The target is an OmpR/PhoB-type domain-containing protein from an unclassified Pseudomonas.

Target sequence: MDKTTHLNHIENPLTTYFFKRKNRTLTNKNQCVKISLTKTEFKILELFIIEHRRFITNQELIKHLEKDSENYKGLCMCFSRFQKKFEKYSHGEKLFRAVRNRGYYLIQNIEPLIETIENQLNL

Starting nanobody, numbered sequentially along the chain: QVQLVESGGGSVQAGGSLRLSCAASGYTILLHTMAWFRQAPGKGDERVAVIYIFFGRTNYADSVKGRFTISQDNAKNTVYLQMNSLKPEDTALYYCASVKYTIGTGEYTNWGQGTQVTVSS

All structures and effects on binding are computed predictions rather than measurements.

The first mutant, F55W/G56K, alters CDR2, where binder F55 packs against target F19, E46, I49 and I50 and G56 makes no steady contact. Predicted affinity falls, and the starting design remains the parent sequence. No reliable binding pose emerges. The larger ring may fit poorly, but its effect cannot be separated from that of the lysine.

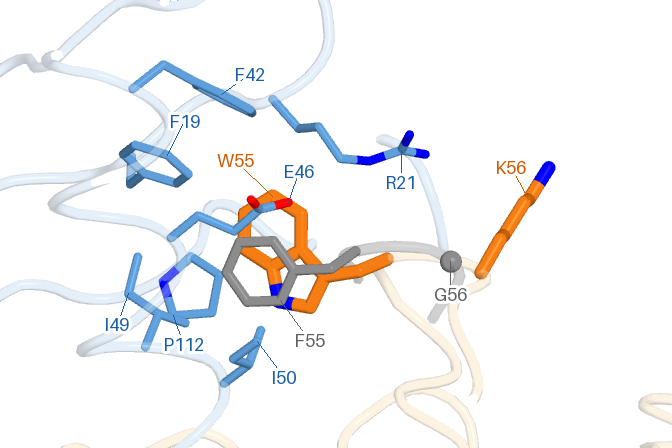
F55W/G56K near target F19, E46, I49 and I50, with old side chains in gray, new ones in orange and target residues in blue. Here and below, any dashes link polar atoms that lie close in one sampled model; the discussion ignores those that don't recur across predictions.

F54L/F55D replaces both CDR2 phenylalanines. Binder F54 lies against target F19, R21, P112, L113 and I114 and has a backbone hydrogen bond to R21. The mutant is predicted to bind worse and is dropped. Its placement is uncertain, plausibly because both rings are gone and an acid would face target E46.

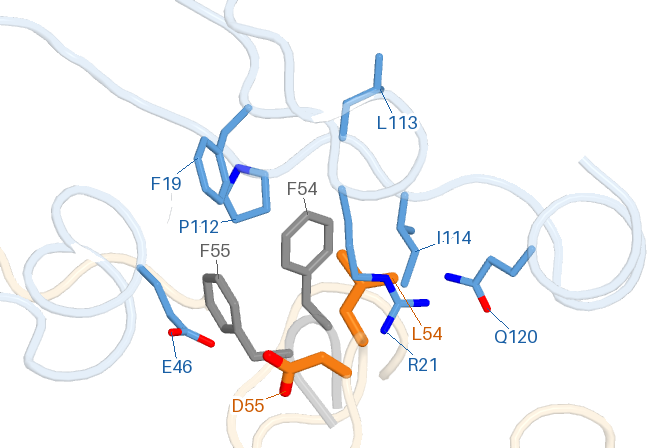
F54L/F55D, overlaid on the parent's pose, with target F19, R21, E46 and P112.

Y52Q changes a CDR2 tyrosine that rests on target I50. The modelled interaction gets weaker, so the parent sequence stands. The mutant has no well-defined pose, and glutamine may not make up for the ring's packing in this background.

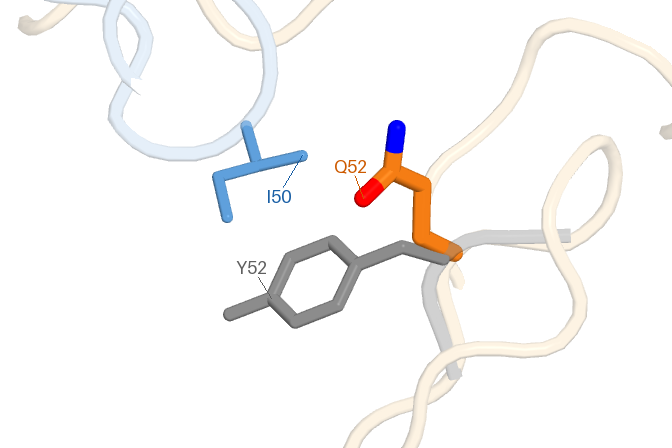
Y52Q, overlaid on the parent's pose, beside target I50.

F55V alone shortens the binder side chain that meets target F19, E46, I49 and I50. It is predicted to be damaging and is discarded. No dependable complex is obtained, suggesting that this patch needs the reach of a ring as well as hydrophobicity.

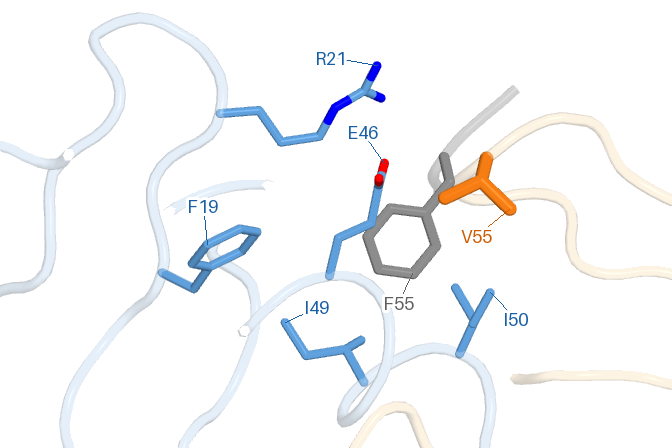
F55V among target F19, E46, I49 and I50.

In CDR3, T102R/I103L changes binder T102, which has a backbone hydrogen bond to target H52, and I103, which contacts target I49, R53, R54, L106 and I110. Predicted binding is reduced, and neither mutation is kept. The pose is unresolved. Arginine could be repelled by the nearby target arginines, or leucine's different branching could spoil the fit.

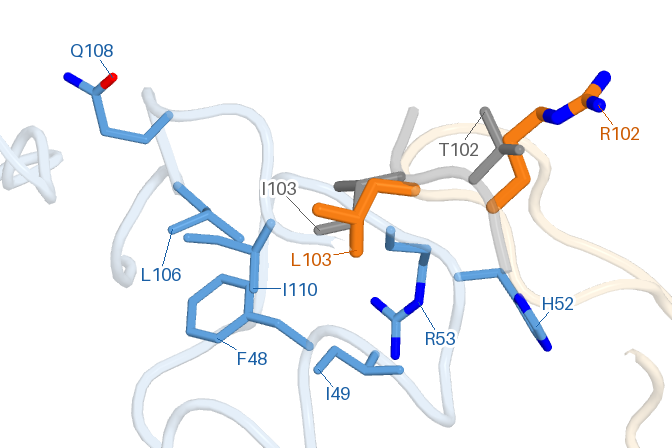
T102R/I103L near target I49, H52, R53, L106 and I110.

F55M/K100I removes the binder ring from the patch around target I49 and I50, along with a CDR3 lysine that only grazes target H52. Predicted affinity falls, leaving the parent sequence in place. The mutant cannot be docked with confidence. Flexible methionine may be a poor stand-in for phenylalanine, although K100I could also contribute.

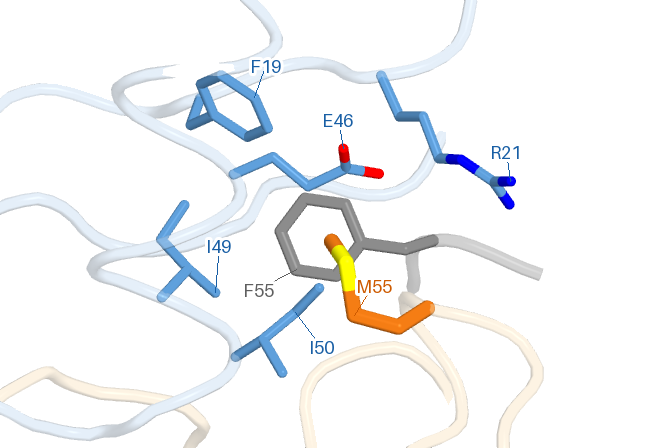
F55M beside target F19, E46, I49 and I50.

F54D puts an acid in place of the binder ring lying between target F19, R21 and P112 to I114. This mutant is predicted to bind worse and is set aside. It yields no reliable pose, so any attraction to R21 apparently fails to offset the lost nonpolar packing.

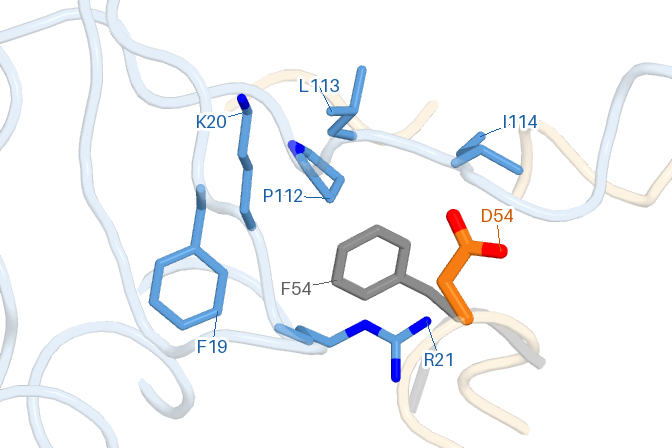
F54D with target F19, R21, P112, L113 and I114.

G106T adds a side chain at a CDR3 position in marginal contact with target H52. Predicted binding is improved, and this mutant becomes the parent sequence. Binder T106 brushes target E51 and H52. Such light contacts explain little, but replacing glycine may stiffen the loop in a useful shape.

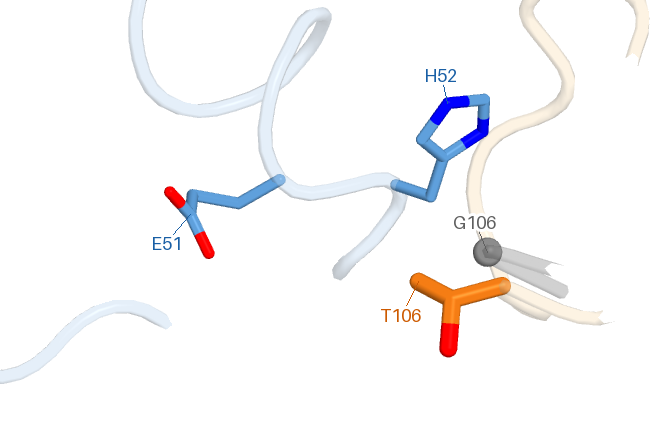
G106T next to target E51 and H52.

Y52Q/V99L changes the binder tyrosine on target I50 and a CDR3 valine that packs against target H52. The pair is predicted to be advantageous, and both mutations enter the parent sequence. Q52 still packs on I50 and adds a hydrogen bond to its backbone, while L99 stays against H52. Binder T33 gains packing on H52, and I103 on target F48. Binder R57 shifts from target E46 to I50, and F54 and F55 lose target F19 and F42, respectively. Since Y52Q alone lowers predicted affinity in the starting design, its effect may depend on L99 or T106, or V99L may supply the gain.

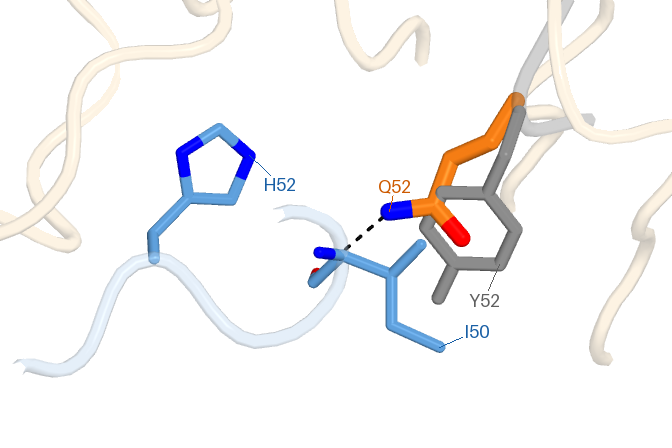
Y52Q with target I50 and H52.

R57I replaces the CDR2 arginine now leaning on target I50. Predicted affinity falls sharply, and the arginine is retained. Binder I57 touches target E46 instead, and T33 loses its packing on H52. A short hydrocarbon probably suits this acidic neighbor less well than a long, positive side chain does.

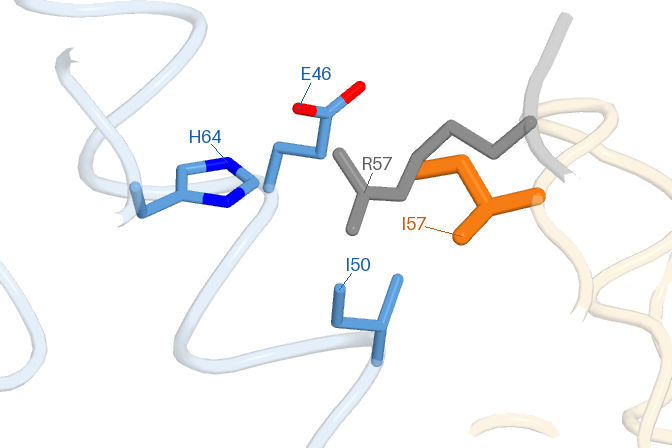
R57I near target E46, I50 and H64.

L30G/L31Q changes two CDR1 leucines that cover target I114, with L31 also reaching P112. The modelled interaction gets much weaker, and the mutant is abandoned. Q31 keeps I114 but not P112, and G30 hardly meets I114. Binder F54 regains target F19, yet T33, Y101 and T106 stop packing on H52. Losing this hydrophobic cover seems to unsettle the wider interface, though neither mutation is tested alone.

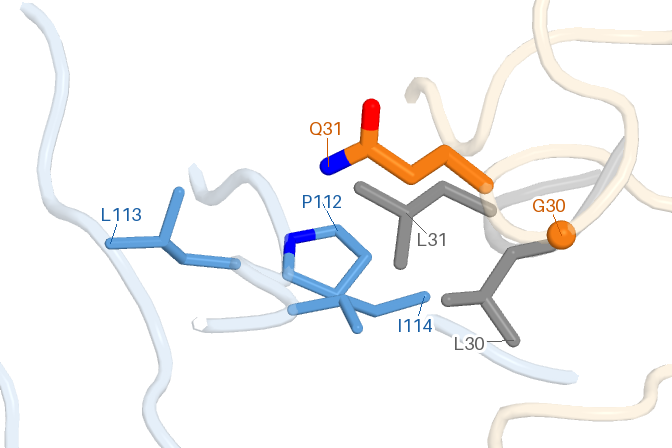
L30G/L31Q beside target P112, L113 and I114.

L99M exchanges the binder leucine against target H52 for an unbranched residue. Predicted binding is reduced, so leucine stays. M99 still contacts H52, but binder T33 and T106 no longer pack there, which suggests that leucine's shape helps organize its neighbors.

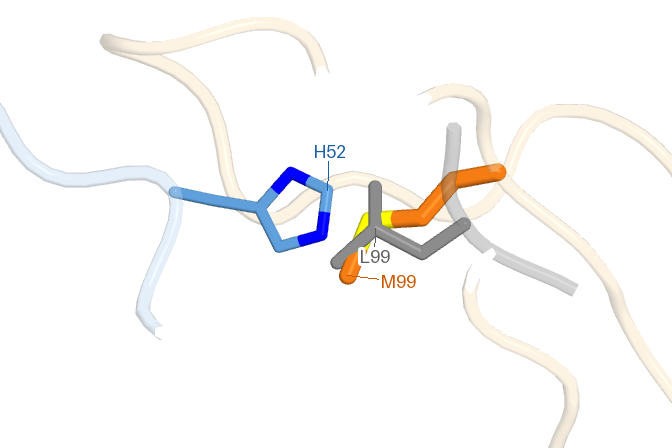
L99M against target H52.

T106W enlarges a binder residue that packs on target H52 in the parent sequence. The mutant is predicted to bind far worse and is not kept. No credible pose is found. The position appears to accommodate a small side chain but not a bulky indole.

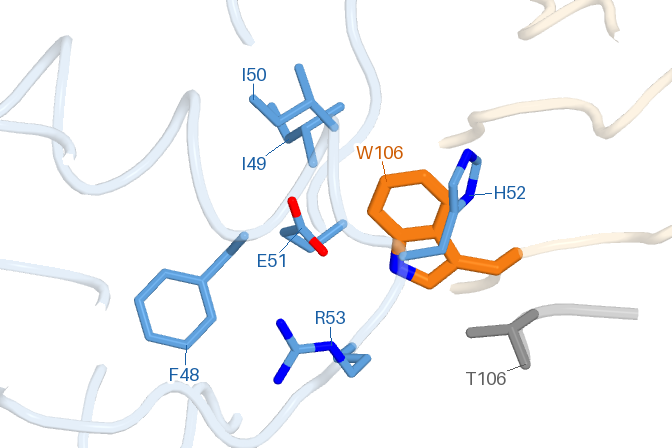
T106W, overlaid on the parent's pose, near target I50, E51, H52 and R53.

G104K replaces the CDR3 glycine whose backbone hydrogen-bonds to that of target H52. It is predicted to be severely damaging, and the parent sequence is unchanged. The binder can no longer be placed reliably. This close approach may require glycine's size or flexibility, and lysine would also add positive charge near target R54.

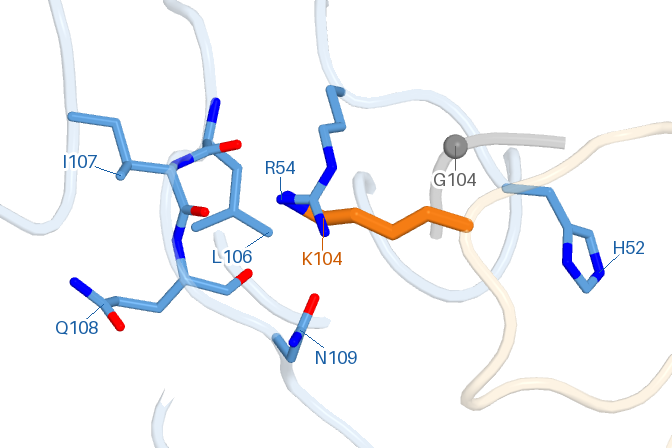
G104K, overlaid on the parent's pose, with target H52, R54 and L106.

F54W expands the binder ring that now contacts target R21, P112 and L113, at the position with a backbone hydrogen bond to R21. Predicted affinity falls steeply, and phenylalanine is kept. The pose is again uncertain. Together with the leucine and aspartate mutants, this points to a site closely matched to a phenyl ring.

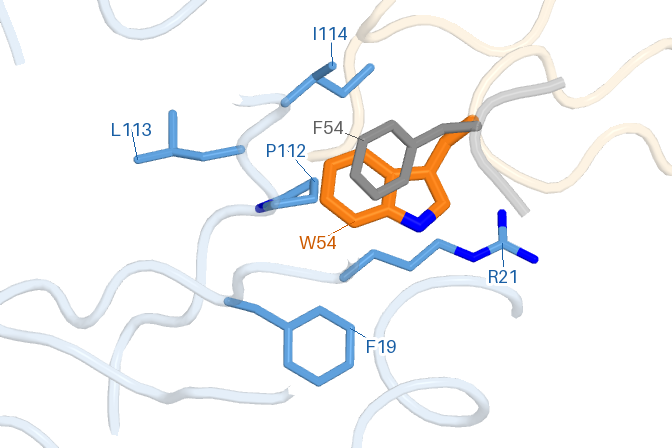
F54W among target F19, R21, P112, L113 and I114.

I53T alters a CDR2 residue with no steady target contact. The modelled interaction gets stronger, making this mutant the new parent sequence. T53 itself only skims target R21, but binder F54 recovers target F19, F55 recovers F42, and R57 returns from I50 to E46. Binder T102 loses its backbone hydrogen bond to target H52, and T105 its backbone-to-backbone one. The benefit is probably indirect, through better seating of CDR2.

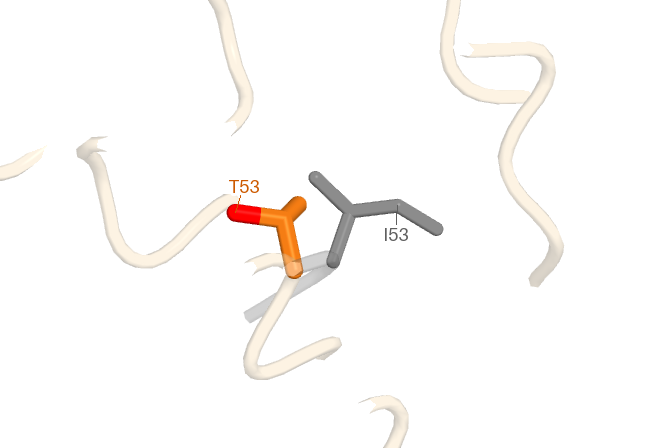
I53T, with no target residue close enough to be drawn.

T105S removes a methyl group from a CDR3 residue that still has a hydrogen bond to target H52 involving the backbone. Predicted binding is essentially unchanged, and the parent sequence keeps threonine. S105 makes only faint contact with H52, so that bond appears to contribute little.

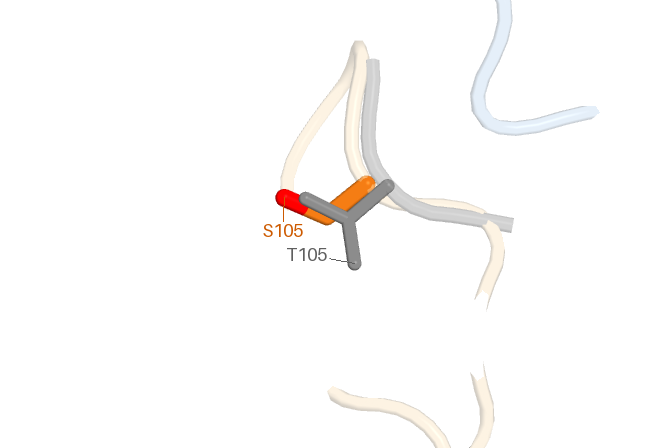
T105S, with no target residue near enough to appear.

T53V swaps hydroxyl for methyl in the binder residue skimming target R21. The mutant is predicted to bind much worse and is rejected. V53 has no steady target contact, binder F54 and F55 lose target F19 and F42, and R57 moves from E46 back to I50. These contacts resemble those seen with isoleucine. Because valine and threonine are similar in shape, the hydroxyl is the likely source of the better CDR2 arrangement.

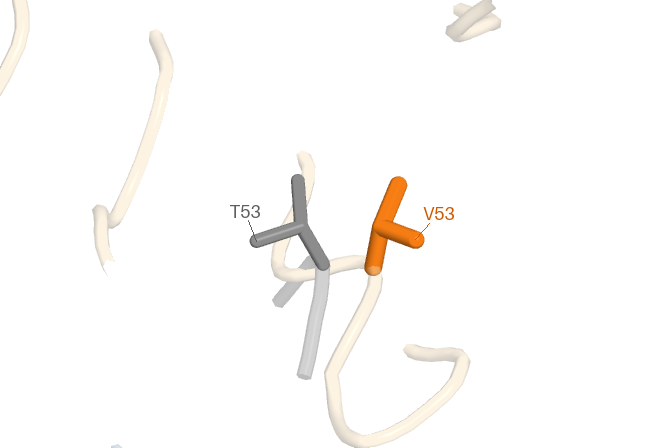
T53V, shown without target residues because none is close enough.

The best design overall carries Y52Q/I53T/V99L/G106T. It has a confidently modelled interface and is predicted to bind far better than the starting nanobody.

Final sequence: QVQLVESGGGSVQAGGSLRLSCAASGYTILLHTMAWFRQAPGKGDERVAVIQTFFGRTNYADSVKGRFTISQDNAKNTVYLQMNSLKPEDTALYYCASLKYTIGTTEYTNWGQGTQVTVSS

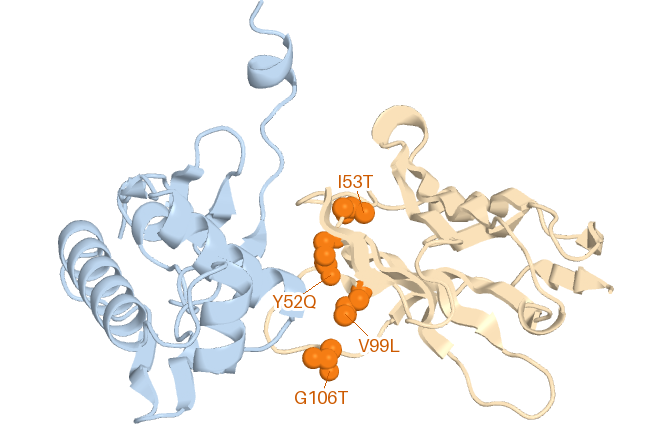
The final complex, with the target in pale blue, the binder in pale orange and the side chains that differ from the start as orange spheres.

Against this target, the predictions favor phenylalanine at binder positions 54 and 55, the first on target F19, R21, P112 and L113 and the second on F19, F42, E46, I49 and I50. They favor threonine at 53, apparently to seat these rings, and arginine at 57, which forms a salt bridge with target E46 in the final model. Binder L30 and L31 supply hydrophobic cover for target I114, while Y101 and I103 flank target I49. Glutamine at 52, against target I50, is supported only alongside L99 and T106.

Target H52 is the other focus, held by hydrogen bonds from binder T33 and the CDR3 backbone and by packing from L99, Y101 and T106. Here the predictions favor leucine at 99, glycine at 104 and threonine at 106, with serine tolerated at 105. They argue against resizing or charging the CDR2 rings, stripping the CDR1 leucines, placing aliphatic residues at 53 or 57, and crowding H52 with large side chains at 104 or 106.